Substitutions in an antibody Fv against a saposin B-type domain

The binder covered a mostly helical surface of its target, a saposin B-type domain-containing protein from Ovalentaria. Acidic side chains lay among hydrophobic ones there, with a short loop alongside. All structures and binding outcomes below came from a model, and none was measured.

Target sequence: FNPVCTLCMLFIKKLEALLPQNMTEDTIIKVMDEVCHLLPKSYKDQCDDFVEKYGAQIVEFLMSSAAPYTICSLLHLCLFEEKPAEGWSHVSYKQIWSFV

Starting Fv: VH: EVQLQQSGPELVKPGASVKISCKASGYSERYNYINWVKQSHGKNLEWIGLIDMKDADTRYNQKFKGKATLTVDKSSRTAYMELLSLTSEDSAVYYCARSLSIYTSMSVWGAGTTVTVSS VL: DIQMTQTTSSLSASLGDRVTISCRASQDISLALHWYQQKPDGTVNLLIFYAIVLKSGVPSRFSGSGSGTDYSLTISNLEQEDIATYFCQQFYSLPTTFGGGTKLEIK

This is the structural model for those sequences.
Amino acid sequence: FNPVCTLCMLFIKKLEALLPQNMTEDTIIKVMDEVCHLLPKSYKDQCDDFVEKYGAQIVEFLMSSAAPYTICSLLHLCLFEEKPAEGWSHVSYKQIWSFV
Amino acid sequence: EVQLQQSGPELVKPGASVKISCKASGYSERYNYINWVKQSHGKNLEWIGLIDMKDADTRYNQKFKGKATLTVDKSSRTAYMELLSLTSEDSAVYYCARSLSIYTSMSVWGAGTTVTVSS
Amino acid sequence: DIQMTQTTSSLSASLGDRVTISCRASQDISLALHWYQQKPDGTVNLLIFYAIVLKSGVPSRFSGSGSGTDYSLTISNLEQEDIATYFCQQFYSLPTTFGGGTKLEIK
């Protein structure tokens, strides 16, 4: 695990836990603004920088059919050990998601 | 829900200018960019540029610098595109489209504004 | 500028068919590609972003695939409402650019 991957996965996992099932773009943005306050204080500055850089893409992915646990790999923040010939492999990313 | 309302069709003479509008509703000010796209001959799509609705920051396709000027009136939530020194090559349908950032998809499109340049 | 090429400008298919629309970039764009549908009335809808991610509310018969320079949009079980022109767009670098479009018609 690297620090940016760990932060991303912690952020998305907390965000997913706070979102309603029939979420709107506005709801996602409002909840996302609160997530950094809910993380350990040691992450506060890193979390604010993370949201500034990746927040729009996270909203876009959450408005999609993509599973939330795939977002950090779709952002290229969590590296896969192997890639299939076409598309993405979720096997090793899903194992990391369960750990966090 | 995000909606974009574009101004009506424009019939203009060569050499004139035109200013078309795109009124945005149903979203927060954060993560709100209005893109402008030209569609020629009902086919070819060309990105003109974008403007951040919050601070009026702009990015232009170099091809359209000097032709298009993008502005925003924040109080009315309206983006504007002015086209200068019109020629028949500027006759097209012009779309506004909303994205969350410079690098995200254009998730909501206006209905388009037809600009016709004729003598 | 990155050139996007959709070599098939027009495609005819029957209801229920599986169709594939191709898009090629002039360089590696690393999945930085979106697919749009333009209905005959001019209405433009986002279908797929980041080459493979289906927007919420888009029917699951739409899918995207590809990597590097070669990308595809696949429509399974074609329906009447799928009559439209389909555009790819790269967002790897500015200026973002579009393919020439593929018009889909039902036989």

Residues are numbered sequentially along each chain, not by an antibody numbering scheme. At the start, heavy-chain CDR-H1 and CDR-H3 lay against the target's helices, with salt bridges from heavy-chain R30 to target D33 and from heavy-chain R98 to target E25. Light-chain CDR-L2 and the framework residue F49 covered target F61 and the loop that follows it. Each design was built on the running best, initially this Fv, and compared with it.

1. The variant with heavy-chain Y31F and Y103N was predicted to bind the target better. F31 kept the tyrosine's contacts with target I29, M32, G55 and A56, while position 103 had no steady contact before or after. A ring without a hydroxyl may suit that nonpolar patch, but the contacts did not show which substitution helped. This design became the running best.

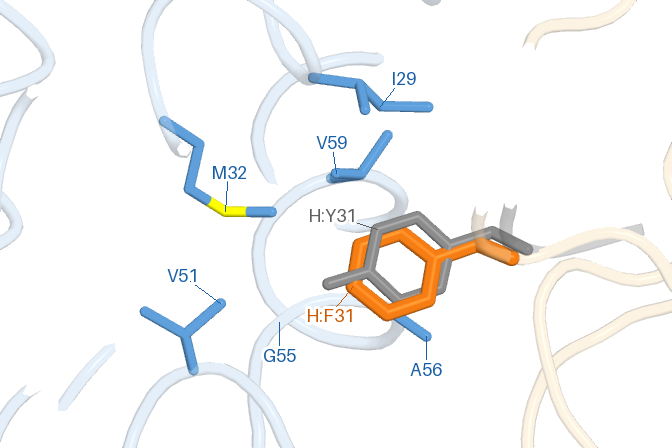
Heavy-chain Y31F near target I29, M32, G55 and A56, with the old side chain gray, the new one orange and target residues blue. The close-ups each come from a single predicted structure, whose polar contacts are dashed; a bond that most other predictions lack is treated as absent in the text.

2. Heavy-chain L100E and N103S left the Fv a much weaker binder in the prediction. The model could not place it with confidence. L100 had rested against target E25, A56, V59 and E60, whereas N103 had no steady partner. A glutamate between two target carboxylates would probably be repelled, making L100E the likelier cause.

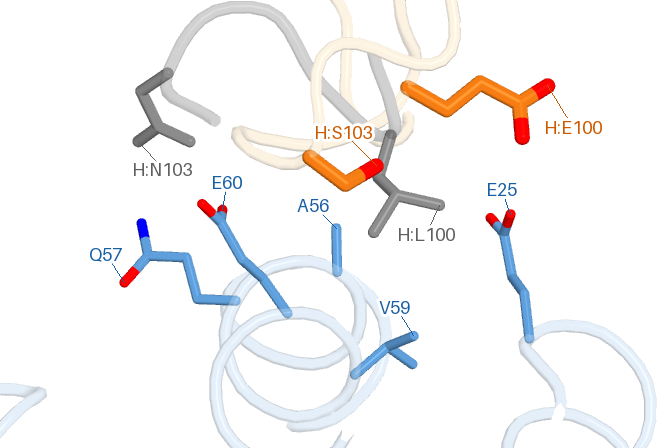
Heavy-chain L100E and N103S with target E25, A56, Q57, V59 and E60.

3. Under heavy-chain F31W, R98V and S105R, the modelled interface became far weaker. No reliable binding arrangement emerged. Valine could not replace R98's salt bridge to target E25, and a long arginine might not fit where S105 had hydrogen-bonded to target E60. Tryptophan also enlarged the ring beside target I29 and M32, so any of the three could have been responsible.

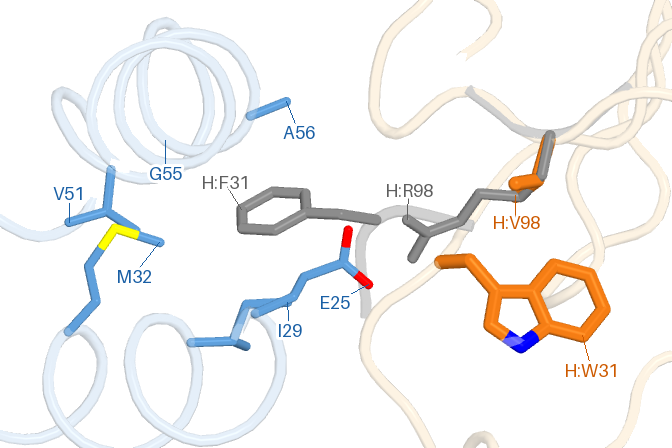
Heavy-chain F31W and R98V laid onto the earlier design's pose, near target E25, I29, M32 and A56.

4. Against the running best, light-chain I52V and F91Y were predicted to win on binding. Neither position touched the target steadily before or after. Nearby, light-chain Y50 gained contact with target L74, and light-chain S56 stopped packing against target S64. An indirect adjustment of CDR-L2 was possible, though the contacts gave no clear explanation. Both substitutions were carried forward.

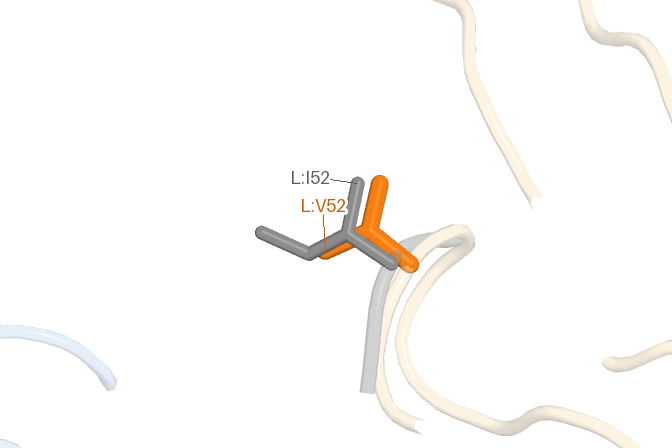
Light-chain I52V, with no target residue close enough to be drawn.

5. Light-chain F49K and L54T were examined next. Predicted binding was greatly diminished by them. F49 had lain against target E60, F61 and S64; lysine hydrogen-bonded to the E60 backbone but lost F61. T54 only grazed target S64, giving up L54's backbone hydrogen bonding to target S65, and heavy-chain S28 lost target I29. The new polar bond apparently could not repay these losses.

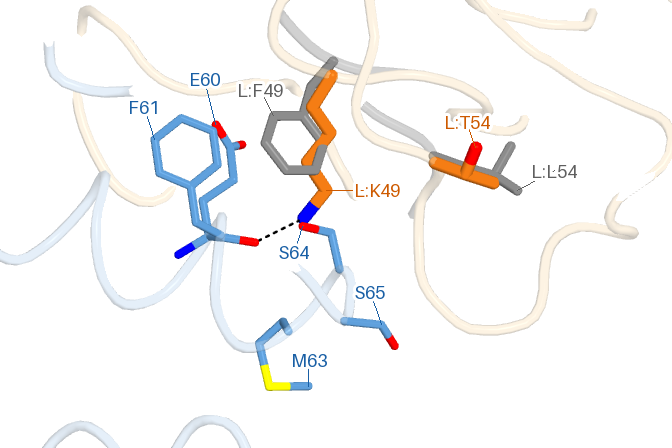
Light-chain F49K and L54T with target E60, F61, S64 and S65.

6. The variant with heavy-chain T104Y and light-chain F49H and Y50F was predicted to bind far worse. Its placement on the target was uncertain. T104 had sat against target A56, Q57 and E60, where tyrosine may have been too large. Histidine made position 49 more polar beside target F61, and phenylalanine lacked the hydroxyl available for Y50's hydrogen bond to target H76. These effects could not be separated.

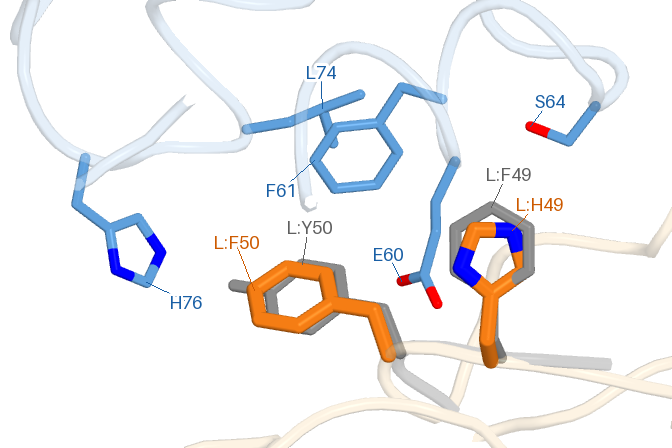
Light-chain F49H and Y50F with target E60, F61, S64, L74 and H76.

7. Heavy-chain F31Y with light-chain F49A and L54D left the Fv a weaker predicted binder. Y31 kept the ring's contacts and added target V59, and D54 preserved the backbone bonding to target S65. A49, however, only brushed target E60. Despite small gains elsewhere in CDR-L2, light-chain V53 also lost target F61, and heavy-chain S28 and L100 each lost a partner. Uncovering the hydrophobic F61 was a plausible cost.

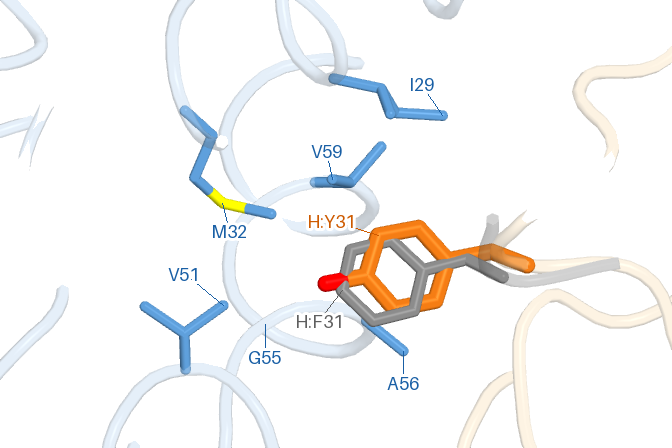
Heavy-chain F31Y with target I29, M32, G55, A56 and V59.

8. Under heavy-chain F31S and light-chain Y50M, the computed interface became much weaker. The model found no dependable way to seat the Fv. Serine was probably too small and polar to cover target I29 and M32. Methionine stayed hydrophobic, but lacked the ring and hydroxyl with which Y50 had met target F61, L74 and H76.

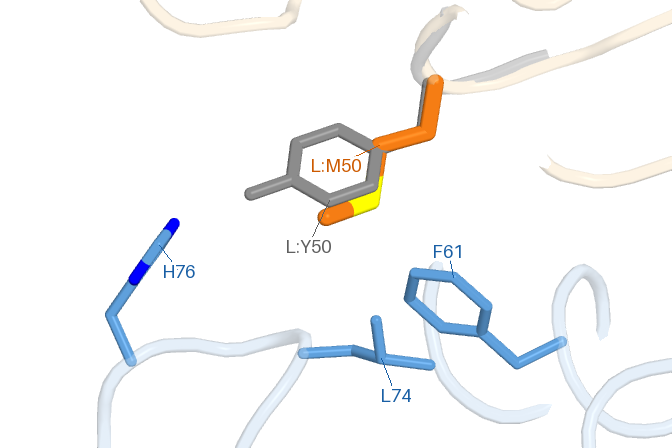
Light-chain Y50M laid onto the earlier design's pose, near target F61, L74 and H76.

9. Against the running best, heavy-chain F31I and S105R were predicted to lose heavily on binding. The complex had no trustworthy geometry. Branched isoleucine may fit less well than a flat ring over target G55 and A56. S105R had also appeared in design 3, suggesting that an opposite charge was no sure replacement for serine's hydrogen bonds to target E60, although it was never tested alone.

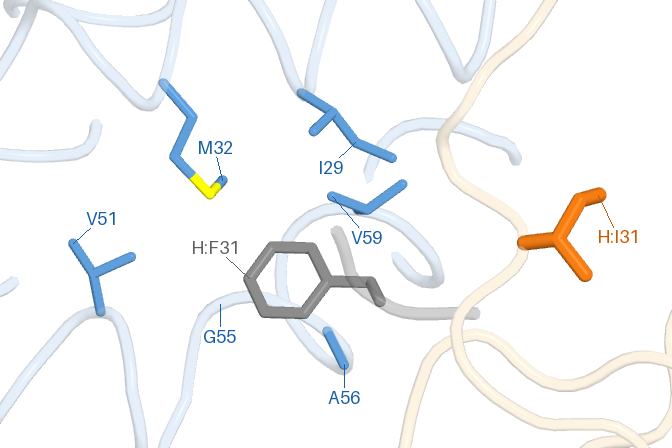
Heavy-chain F31I laid onto the earlier design's pose, near target I29, M32, G55 and A56.

10. Heavy-chain L100W was examined with light-chain V53W and L54Q. Modelled binding was sharply diminished by them. W100 reached the same partners as leucine, and W53 added target A66 and L74 to F61. Yet Q54 lost the backbone bonding to target S65, light-chain S56 lost its bonds to target M63, and light-chain Y50 lost target L74. The bulkier set may have pushed CDR-L2 off the target loop.

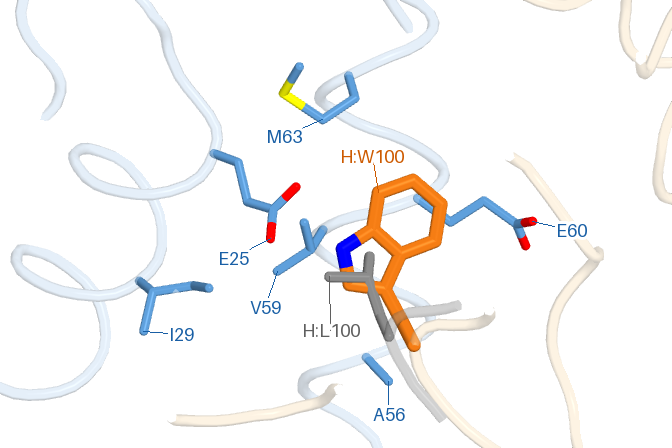
Heavy-chain L100W with target E25, A56, V59 and E60.

11. The variant with heavy-chain M53A, I102E and M106R was predicted to bind worse. None of these positions had a steady target contact in either design, so the contacts did not explain the result. Two hydrophobic residues in CDR-H3 had become charged, which might have disturbed the loop's shape.

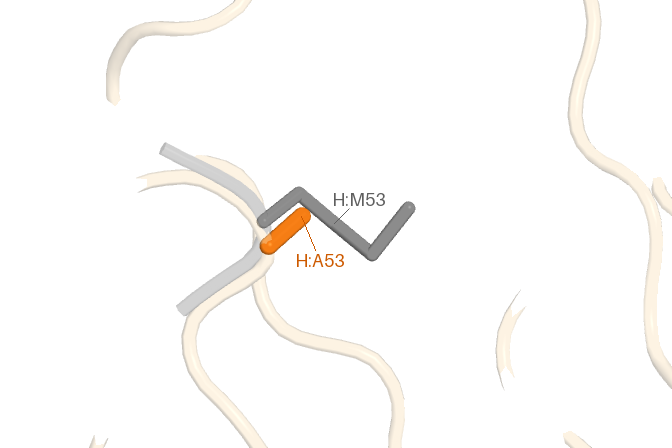
Heavy-chain M53A, with no target residue near enough to be drawn.

12. Light-chain F49R and S56R left the Fv a far weaker binder in the model. R49 formed salt bridges with target E25 and E60 and several hydrogen bonds, but lost target F61. R56 kept the backbone pairing with target M63 and bonded to the L62 backbone in place of S64. The whole Fv shifted: the heavy chain gained target D26 and V51, while its L100 lost target E60 and its T104 lost target Q57. Added charge pairing seemed a poor trade for the original fit.

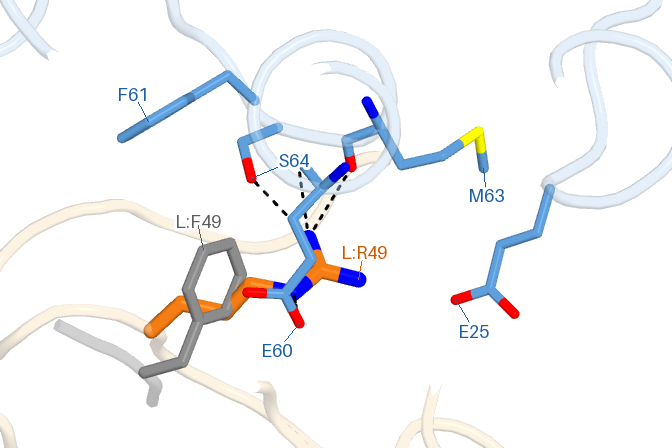
Light-chain F49R with target E25, E60, F61, M63 and S64.

13. Under heavy-chain F31Y and S101N with light-chain T96Y, the predicted interface became neither stronger nor weaker. Y31 matched the phenylalanine's contacts, N101 settled against target A56, which serine had only skimmed, and Y96 made no steady contact. Heavy-chain N103 gained a hydrogen bond to target Q57. Either ring thus seemed acceptable at position 31, and the running best stayed unchanged.

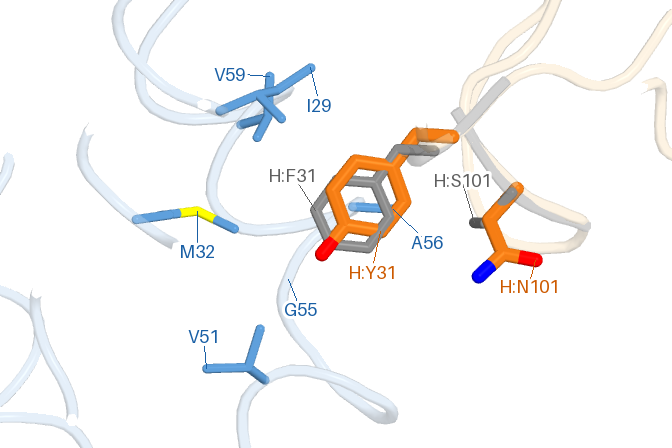
Heavy-chain F31Y and S101N with target I29, M32, G55 and A56.

14. Against the running best, heavy-chain S28K with light-chain F49I and S56A was predicted to tie on binding. K28 exchanged contact with target I29 for a salt bridge to target D26. I49 lost target S64 but held E60 and F61, and A56 on the light chain retained only the backbone pairing with target M63. Gains and losses may have cancelled, and isoleucine appeared a workable hydrophobic cover for target F61. The substitutions were not kept.

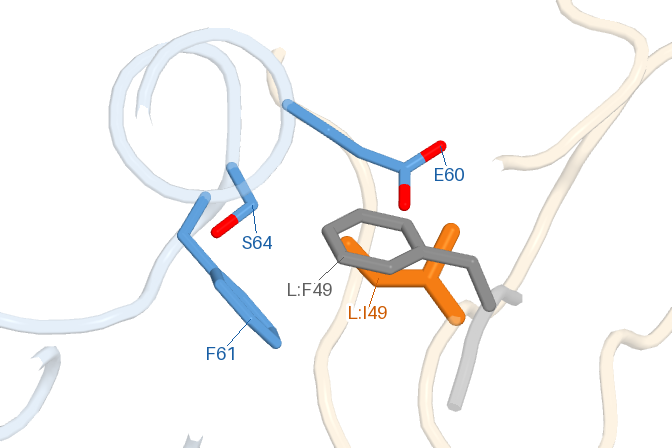
Light-chain F49I with target E60, F61 and S64.

15. Heavy-chain Y33V was examined with light-chain V53F and S56T. Predicted binding was enhanced by them. V53 had reached only target F61, whereas F53 spread across F61, A66 and L74. T56 kept serine's hydrogen bonds to the backbone of target M63 and S64, and heavy-chain position 33 remained without steady contact. Heavy-chain N103 gained target Q57, while light-chain Y50 lost its bond to target H76. Wider hydrophobic coverage was a plausible, though unisolated, explanation. This design became the running best.

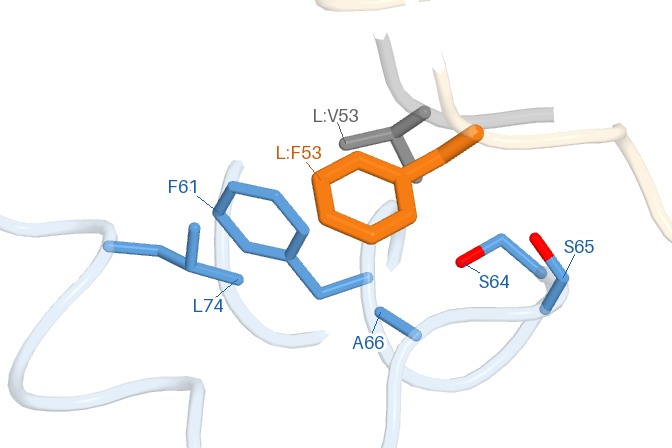
Light-chain V53F with target F61, A66 and L74.

16. The variant with light-chain L31G, F53V and T56S was predicted to bind worse. V53 fell back to target F61 alone. S56 touched target S64 without the hydrogen bonds that both threonine and serine had made there earlier, and light-chain position 31 had no steady contact either way. Light-chain Y50 regained its bond to target H76, apparently too little to offset the looser hold of CDR-L2.

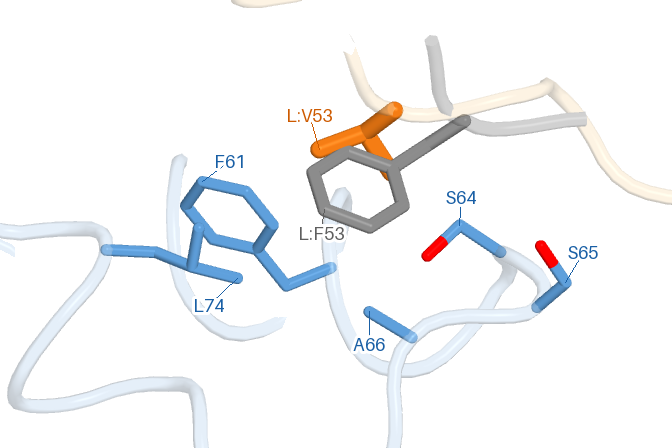
Light-chain F53V with target F61, A66 and L74.

17. Heavy-chain N103T and light-chain F53S left the Fv a weaker predicted binder. T103 made only glancing contact with target Q57, against which asparagine had rested. S53 scarcely reached target F61 and S64 and gave up A66 and L74, while light-chain Y50 again bonded to target H76. With design 16, this suggested that the ring at position 53 mattered more than that bond.

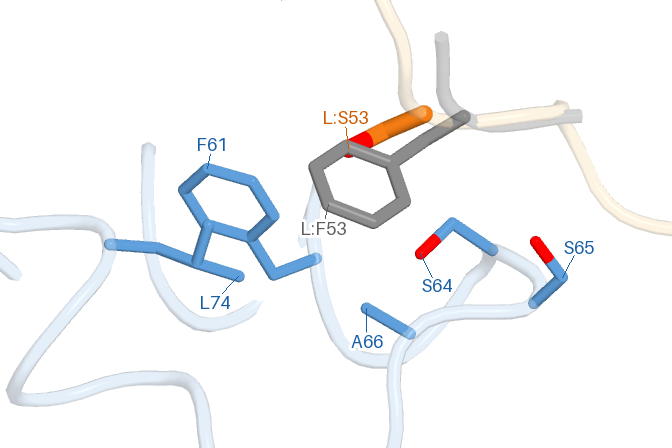
Light-chain F53S with target F61, S64, A66 and L74.

18. Under heavy-chain L100Y and light-chain Y50W, the modelled interface became weaker. Y100 kept leucine's partners and added a hydrogen bond to target E25. W50 touched target F61 instead of L74, and heavy-chain N103 lost target Q57. The larger side chains may have nudged their neighbours out of place, but the contacts did not settle which was responsible.

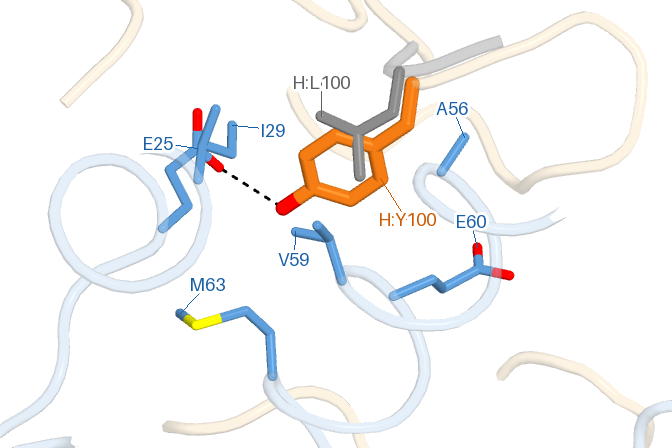
Heavy-chain L100Y with target E25, A56, V59 and E60.

Design 15 was the best overall and was predicted to bind far better than the starting Fv, with a confidently modelled interface. It carried heavy-chain Y31F, Y33V and Y103N, and light-chain I52V, V53F, S56T and F91Y.

Final Fv: VH: EVQLQQSGPELVKPGASVKISCKASGYSERFNVINWVKQSHGKNLEWIGLIDMKDADTRYNQKFKGKATLTVDKSSRTAYMELLSLTSEDSAVYYCARSLSINTSMSVWGAGTTVTVSS VL: DIQMTQTTSSLSASLGDRVTISCRASQDISLALHWYQQKPDGTVNLLIFYAVFLKTGVPSRFSGSGSGTDYSLTISNLEQEDIATYFCQQYYSLPTTFGGGTKLEIK

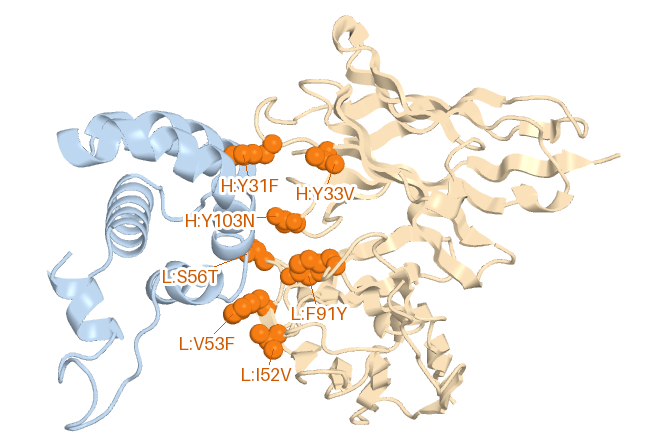
The whole final complex, with the target pale blue, the binder pale orange and side chains that differ from the start as orange spheres.

For this target, the predictions favored hydrophobic cover on two patches. Target I29, M32, G55 and A56 suited phenylalanine or tyrosine at heavy-chain 31. Target F61, A66 and L74 suited phenylalanine at light-chain 53, supported by tyrosine at 50 and a sizeable hydrophobe, phenylalanine or perhaps isoleucine, at 49. Between the patches, the favored designs kept heavy-chain L100 against target A56 and V59, and the small polar heavy-chain T104 and S105 against target E60.

They also kept heavy-chain R30 paired with target D33 and E52, heavy-chain R98 paired with target E25, and light-chain L54 and T56 hydrogen-bonded to the target loop from M63 to S65. The predictions disfavored designs with a charged or tiny residue at light-chain 49, an acid or large ring at heavy-chain 100, arginine at heavy-chain 105, or a CDR-L2 loosened from the target loop. Because substitutions always came in groups, these preferences remain inferences, but extra salt bridges or hydrogen bonds did not rescue predicted binding when the existing fit was disturbed.